Designing a minibinder for a Rhizobium N-acetyltransferase

The starting design is a 68-residue minibinder that lays its first strand alongside a strand of its target, a GNAT family N-acetyltransferase from Rhizobium, and rests its first helix on the neighbouring surface. All structures and binding outcomes here come from computer prediction, and none has been measured experimentally.

Target sequence: MTSGYPVHLLRTDDALHAYSLIQVAVPCFSADDWAQVVASADRWTLVSLKDPAGYVRGLAAYRIGIHPIAGRLMDVPIFVTASVIDDVTIAEVLFTSLRRRSIGCDFMRLWGRFPSDFAEMENEDRFCRWDHGLMVRADQKPSPALL

Starting design: GEIYYLYSKNKDTGEYISLAIELDEDDESGESLLSLYNRLLDKIEENPNIKVEDIKTKKELKEFIDSQ

In silico complex, binder last:
């Protein structure tokens, strides 16, 4: 294994395991909604973080678009992690991967609250709003206390 | 320290919540700003008439949430 916990695009083989992580964090998010998220790879980039044993411990879904206020925005409605694993901070590793993927963006928006369903996640009017989320400048190193 | 912006809008009342939270290096709460934001959103959903005061620090945000 290379150093750290690698973050890769979510493989189809891991979709069921990733949903188990979602169910723990957000029990009401349905399997049908998750199937729609997985099927939406043309619009959403899904990334997973796996531990050395191969279990999905972190999951994020994002898209990049032009926002009327924020400029080029990496929108991140899904950002979930399992509990702490040894001396590795999973949330920091996952976020660091997103920051690398945000090259050219002005901001990243973490929703905080998991979307209620896929329709909320992909809603274009909601994407354009400036009334939800935690805004992080894409070109700065975030405080350790953020996550 | 670094400033982070938190936004929420109450669909029922139209009330807009906009916070600018400064994070510093010696924050002792242990709870992350993301975790606190999630808790704030839960409180707003539970009580749509919640009045969010002018909050500028992670400590102030935690104290507000805990008092609700």
């Amino acid at each position: 294994m290379t150093s750290g916990y690698p973050v890769h695009l979510l493989r189809t083989d891991d979709a069921l395991h990733a949903y188990s992580l979602i169910q723990v964090a957000v029990p009401c998010f349905s399997a049908d909604d998750w199937a729609q998220v997985v099927a939406s790879a043309d619009r959403w980039t899904l990334v997973s973080l796996k531990d050395p044993a191969g279990y999905v411990r972190g999951l994020a879904a994002y898209r990049i678009g032009i926002h009327p206020i924020a400029g080029r925005l990496m929108d991140v409605p899904i950002f979930v992690t399992a509990s702490v694993i040894d001396d590795v901070t999973i949330a920091e590793v996952l976020f660091t991967s997103l920051r690398r993927r945000s090259i050219g963006c002005d901001f990243m928006r973490l929703w905080g609250r998991f979307p209620s369903d896929f329709a909320e996640m992909e809603n274009e009017d909601r994407f354009c709003r400036w009334d939800h989320g935690l805004m992080v400048r894409a070109d700065q190193k975030p405080s350790p206390a953020l996550l | 320290g670094e400033i982070y912006y938190l936004y929420s809008k109450n669909k029922d009342t139209g009330e807009y919540i906009s916070l600018a939270i400064e994070l510093d290096e010696d924050d002792e709460s242990g709870e992350s700003l993301l975790s606190l934001y999630n808790r704030l959103l839960d409180k707003i959903e539970e009580n749509p008439n919640i009045k969010v005061e002018d909050i500028k620090t992670k400590k102030e945000l935690k104290e507000f949430i805990d008092s609700q």

On the binder's strand, Y5 and Y7 make backbone hydrogen bonds with the target's M135 and G133. The binder's Y4, L6, L33, L34 and Y37 gather around the target's L134. Further along the helix, the binder's L41 leans on the target's R113, which forms salt bridges with the binder's D42 and E45.

Each variant is compared with the parent, the best design so far. Swaps are always in the binder, and residues numbered above 68 are always the target's.

1. The swap E to D at position 2 is predicted to improve binding. In this loop near the binder's N-terminus, E2 has no lasting contact, whereas D2 rests against the target's Q140, and Y4 gains a hydrogen bond to Q140 too. The shorter acid may fit this spot more closely. This variant becomes the parent.

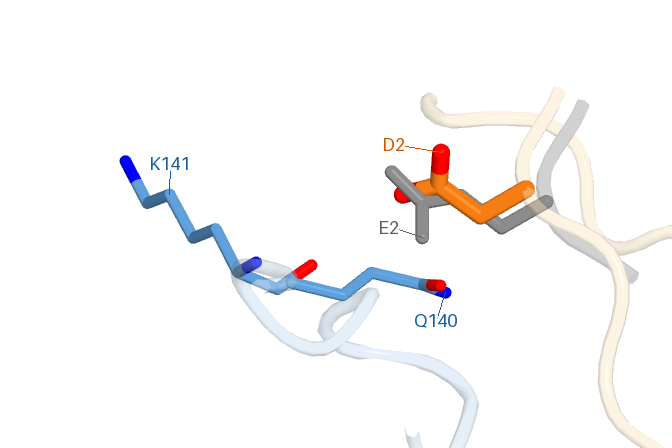
E to D at position 2 near the target's Q140 and K141, with the old side chain gray, the new one orange and target residues blue. In every panel, a dashed line is a polar contact in that particular model; the text follows the consensus of the predictions, so the two can differ.

2. With L to E at position 23, predicted affinity is much lower. The loop residue L23 nestles against the target's S143, A145 and L146. E23 has only a hydrogen bond to S143, and the binder's S8 loses its backbone bond to D131. A polar group is probably a poor substitute for leucine on this largely nonpolar patch.

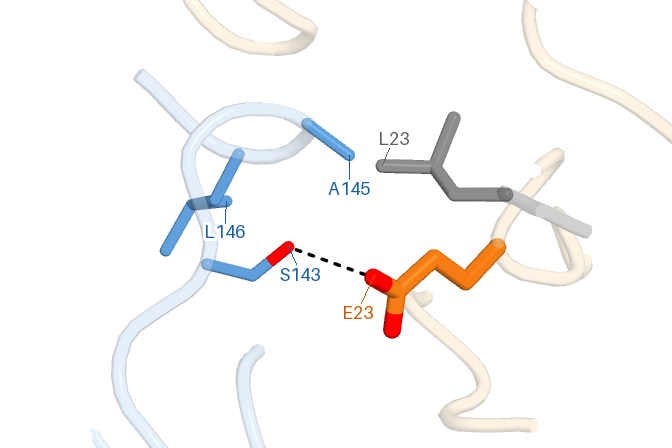
L to E at position 23, with the target's S143, A145 and L146.

3. Combining Y to H at position 5 with Y to W at position 37 comes out far behind in the prediction. In the parent, Y5 pairs with M135, while the helix residue Y37 covers G112, G133 and L134 and hydrogen-bonds to the G133 backbone. The variant cannot be placed reliably on the target, so neither new contacts nor individual blame can be assigned.

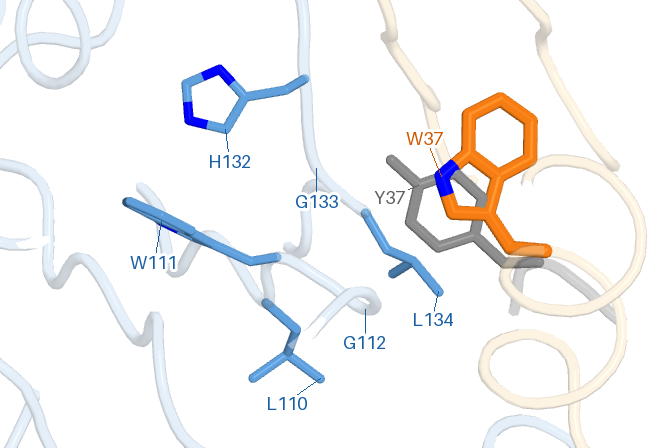
Y to W at position 37, overlaid on the parent's pose, with the target's L110 to G112 and H132 to L134.

4. Together, I to V at position 3 and L to M at position 41 are predicted to impair binding severely. Either residue at strand position 3 only grazes Q140, and M41 lies against R113 as L41 does. The losses appear elsewhere: S8 and K9 let go of D131, and Y37 leaves L134. Even conservative swaps can disturb their surroundings, though which one does so here is unresolved.

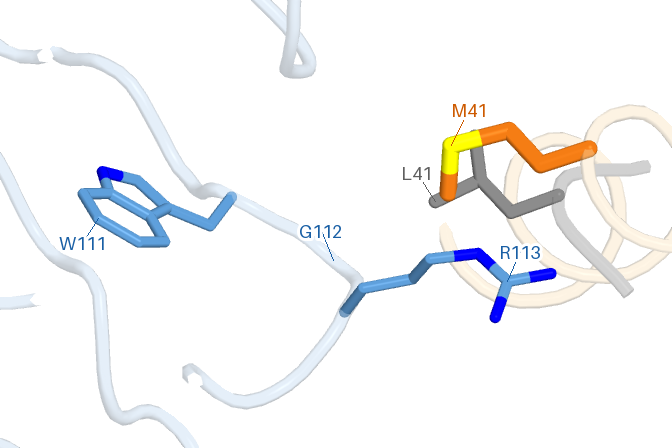
L to M at position 41, with the target's W111, G112 and R113.

5. Changing L to K at position 41 scores far below the parent in predicted binding. Lysine trades the contact with R113 for a hydrogen bond to the W111 backbone. Y37 slips off G112, Y4 loses its bond to Q140, and K9 approaches the like-charged R129. Since Y37 also loses contact in variant 4, leucine may help seat this stretch of helix.

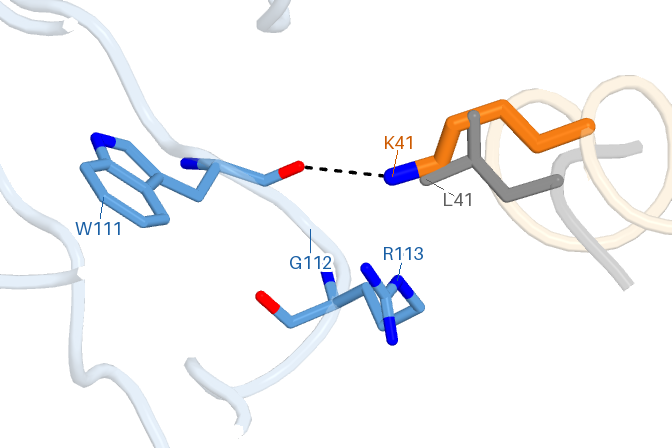
L to K at position 41, with the target's W111, G112 and R113.

6. The single swap Y to L at position 37 is predicted to diminish binding sharply. No trustworthy pose emerges. Leucine lacks both the flat ring that lies over the target's G112 and G133 and the hydroxyl available for hydrogen bonding, and either omission could matter.

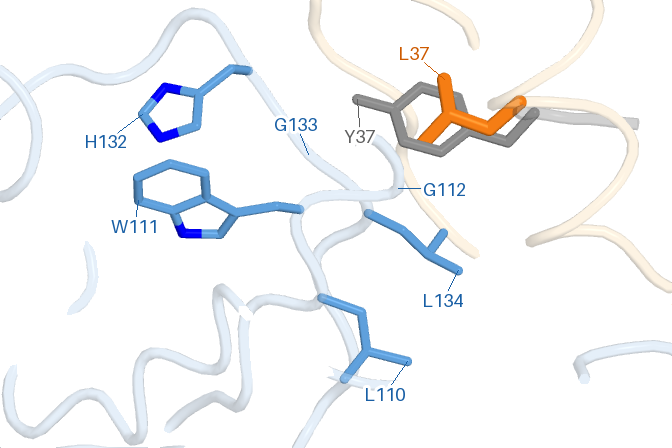
Y to L at position 37, with the target's L110 to G112 and H132 to L134.

7. Predicted affinity is higher with Y to N at position 16 and K to M at position 58. On the binder's second strand, Y16 leans on D131, which N16 only brushes. Position 58, in the second helix, skims A145 either way. The hydrogen bond to Q140 passes from Y4 to D2. These contacts do not explain the gain, but both swaps carry forward into the new parent.

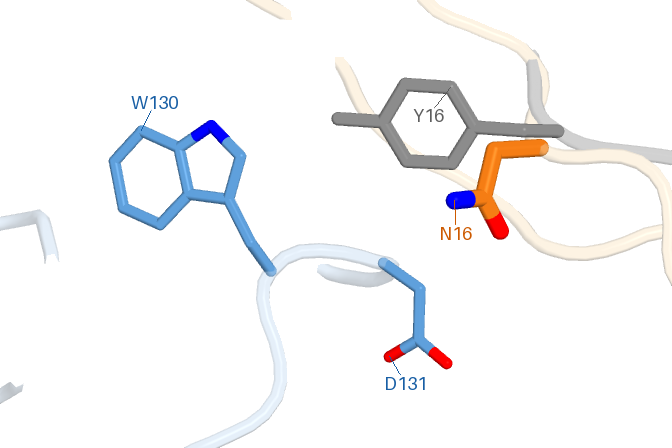
Y to N at position 16, with the target's W130 and D131.

8. A variant with Y to M at position 4 and L to S at position 23 falls far behind in the prediction. Y4 touches V136, S143 and L146 and bonds to the S143 backbone, while M4 keeps only V136. S23 gives up leucine's hold on S143 and A145. The binder shifts, picking up F107, E92 and A91 but losing the backbone bonds from S8 and K9 to D131. Either swap could weaken the grip near S143.

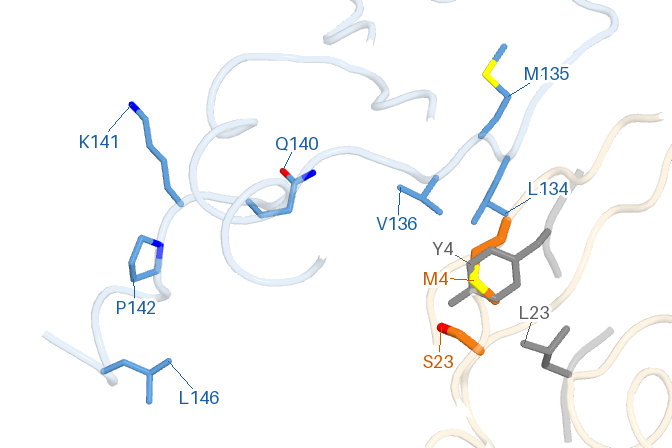
Y to M at position 4 and L to S at position 23, with target residues including V136, Q140 and L146.

9. Pairing L to H at position 6 with K to H at position 9 makes predicted affinity much lower. H6 leaves L134 to touch H132 and bond to the G133 backbone. H9 loses all of lysine's contact with D131, including a salt bridge and a backbone bond, and Y7 loses its hold on W130 and D131. Polar and usually uncharged, histidine plausibly replaces neither a greasy side chain nor a positive one.

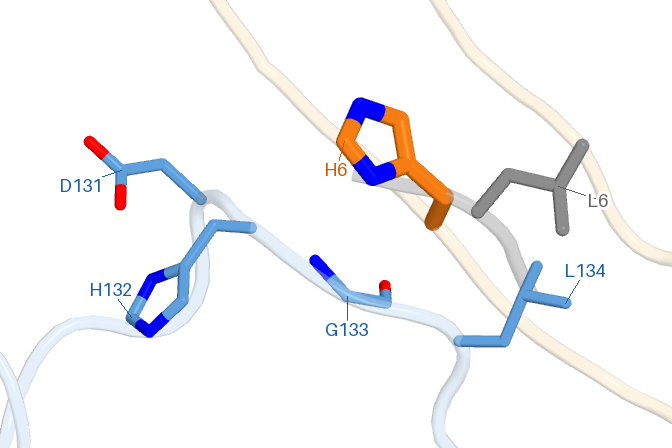
L to H at position 6, with the target's D131, H132, G133 and L134.

10. Swapping D to E at position 42 and E to D at position 45 leaves predicted binding about level. E42 drops the salt bridge to R113, while D45 preserves its own. A single acidic partner on the helix may be enough for this arginine. The parent stays.

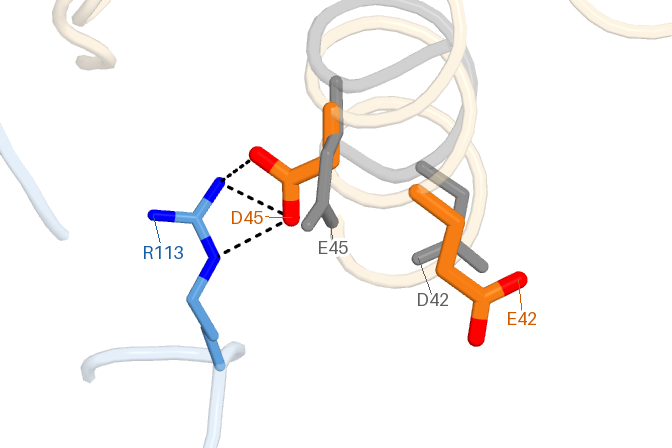
D to E at position 42 and E to D at position 45, with the target's R113.

11. The swaps G to I at position 30 and M to K at position 58 are predicted to boost binding. G30, at the start of the first helix, has no stable contact. I30 lies against E92 and F95 on a target helix and makes a backbone hydrogen bond to E92, while the restored K58 loses methionine's faint touch on A145. The binder repositions: Y4 moves from S143 to F95 and L134, and D2 exchanges Q140 for a salt bridge with R99. New nonpolar contact from isoleucine is the likely cause, although it is not tested alone. This variant is the new parent.

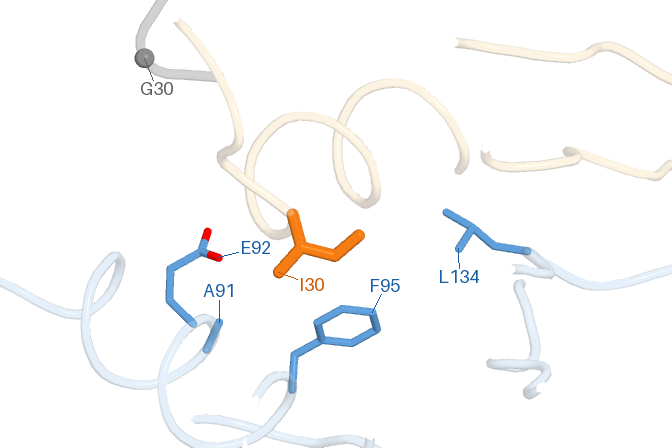
G to I at position 30, with the parent overlaid on the variant's pose and the target's A91, E92, F95 and L134.

12. With E to K at position 31 and Y to S at position 37, the variant scores far below the parent in the prediction. The helix residue E31 contacts V88, A91 and E92. K31 keeps A91 and finds a hydrogen bond to T81 and a salt bridge with D87, but little S37 makes none of tyrosine's contacts. Given variant 6, the missing tyrosine is the likelier culprit.

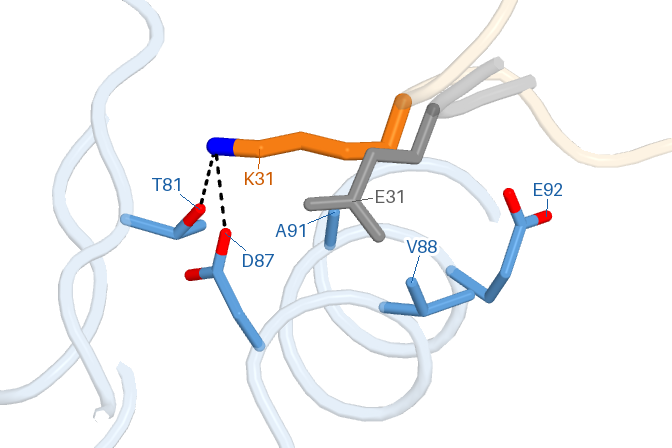
E to K at position 31, with the target's T81, D87, V88, A91 and E92.

13. Reverting D to E at position 2 and I to G at position 30 is predicted to impair binding. E2 bonds to the S143 backbone in place of the bridge to R99, and G30 loses E92 and F95. The pose shifts, with Y4 leaving F95 for S143 and L146. This mirrors variant 11 and suggests that I30 holds the binder toward the target's helix, though position 2 may contribute.

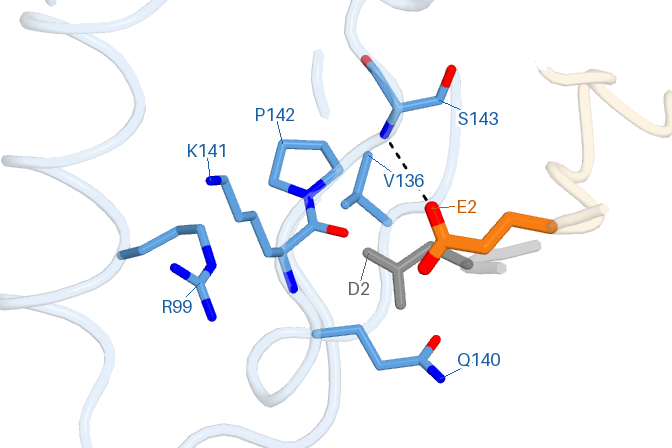
D to E at position 2, with target residues including R99, Q140 and S143.

14. Predicted affinity is essentially unchanged by Y to F at position 5 with E to K at position 28. F5 keeps both the backbone bond and the side-chain contact with M135, so the hydroxyl looks dispensable. In the loop, K28 loses only a glancing contact with E92. Neither swap is kept.

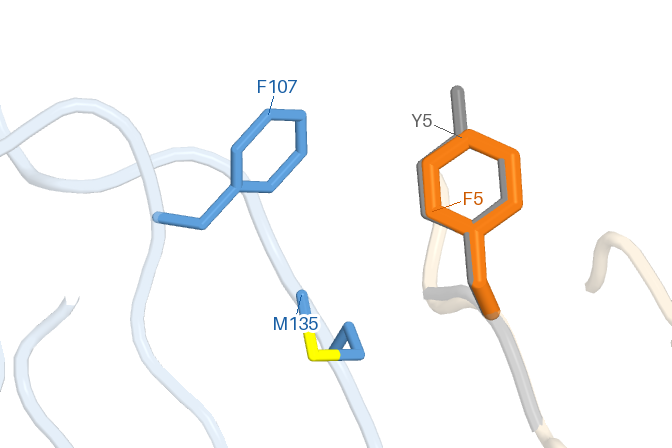
Y to F at position 5, with the target's F107 and M135.

15. Changing Y to I at position 37 comes out behind in the prediction. Isoleucine still reaches L134 but loses G112 and G133, including the hydrogen bond. Nonpolar bulk apparently does only part of tyrosine's job.

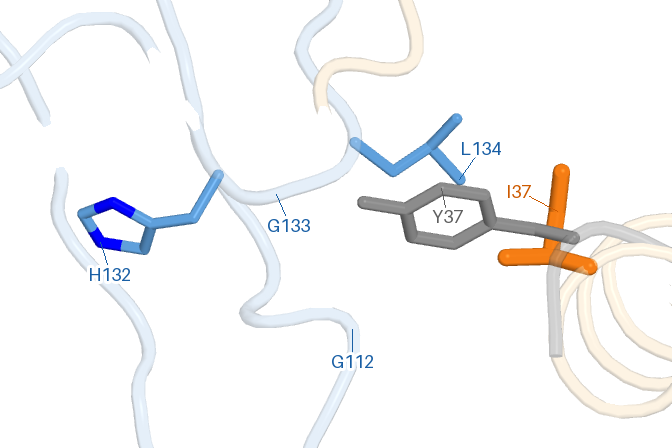
Y to I at position 37, with the target's G112, H132, G133 and L134.

16. On the current parent, Y to L at position 37 is predicted to diminish binding greatly. L37 touches only L134, and a backbone bond gained between S8 and D131 does not compensate. The contacts leave unexplained why leucine's penalty is larger than isoleucine's.

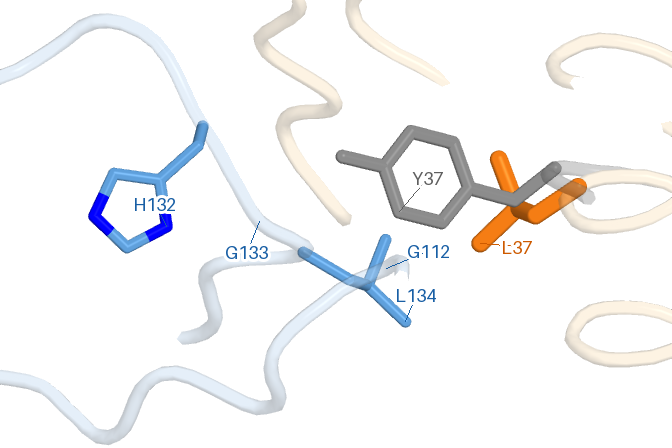
Y to L at position 37, with the target's G112, H132, G133 and L134.

17. Predicted affinity is far lower with D to G at position 2 and L to Y at position 41. Glycine cannot make the salt bridge to R99. Y41 keeps R113 but not G112, and although N38 gains a bond to the G112 backbone, Y37 comes off L134. Either swap may be costly, but Y37 has now lost a contact in every variant that replaces L41.

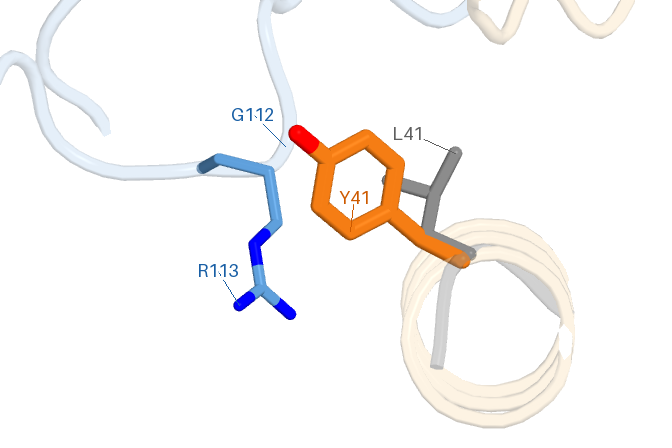
L to Y at position 41, with the target's G112 and R113.

18. The swap Y to F at position 7 makes little difference to predicted binding. F7 retains the contacts with W130, D131, H132 and M135 and the backbone bond to G133. The ring and main chain seem to do the work here. The parent is retained.

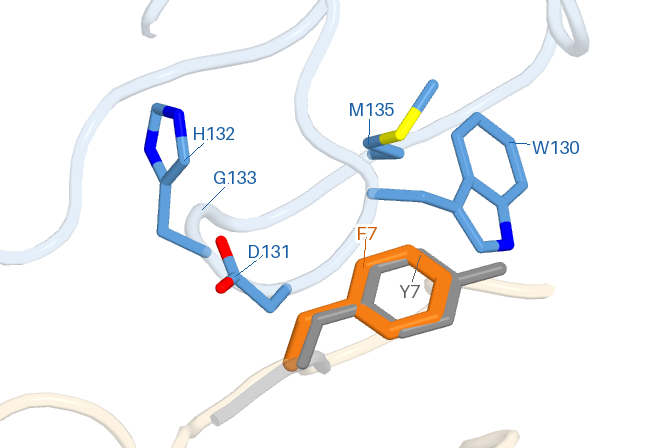
Y to F at position 7, with the target's W130 to G133 and M135.

19. With L to F at position 34, the variant is about even with the parent in the prediction. This helix position keeps L110 and L134 and exchanges F79 for W111. The hydrophobic patch appears to accommodate either side chain, and the swap is not carried forward.

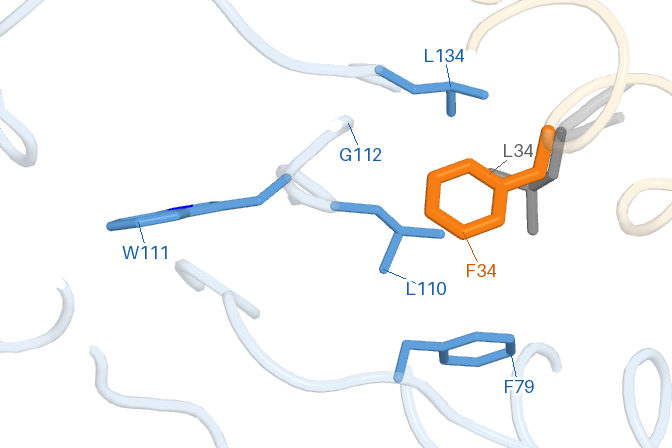
L to F at position 34, with the target's F79, L110, W111, G112 and L134.

The best design overall is variant 11, which differs from the start by E to D at position 2, Y to N at position 16 and G to I at position 30. Its predicted binding is far better than the starting design's, and its interface is modelled with confidence.

Final design: GDIYYLYSKNKDTGENISLAIELDEDDESIESLLSLYNRLLDKIEENPNIKVEDIKTKKELKEFIDSQ

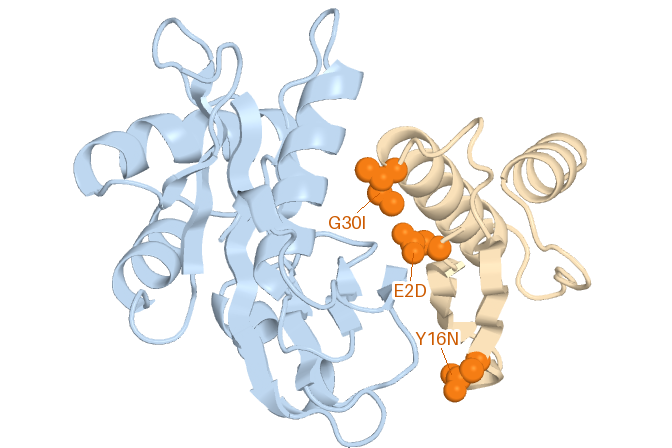
The final complex, with the target pale blue, the binder pale orange and the side chains that differ from the start as orange spheres.

For this target, the predictions favor a binder strand paired with G133 and M135, with tyrosine or phenylalanine at positions 5 and 7. They favor hydrophobic side chains around the target's L134 from binder positions 4, 6, 33 and 34, the last accepting leucine or phenylalanine. The clearest preferences are tyrosine at 37, covering the target's glycines and bonding to G133, and leucine at 41 beside R113. Isoleucine at 30 against F95 is also favored, on evidence from paired swaps. At the rim, the best design sets binder D2 against R99, binder K9 against D131, and acids at 42 and 45 against R113.

The predictions argue against smaller or aliphatic residues at 37, lysine at 41, and glutamate at 23 where that loop meets A145 and L146. Throughout, they discourage giving up well-fitted nonpolar contact for a new hydrogen bond.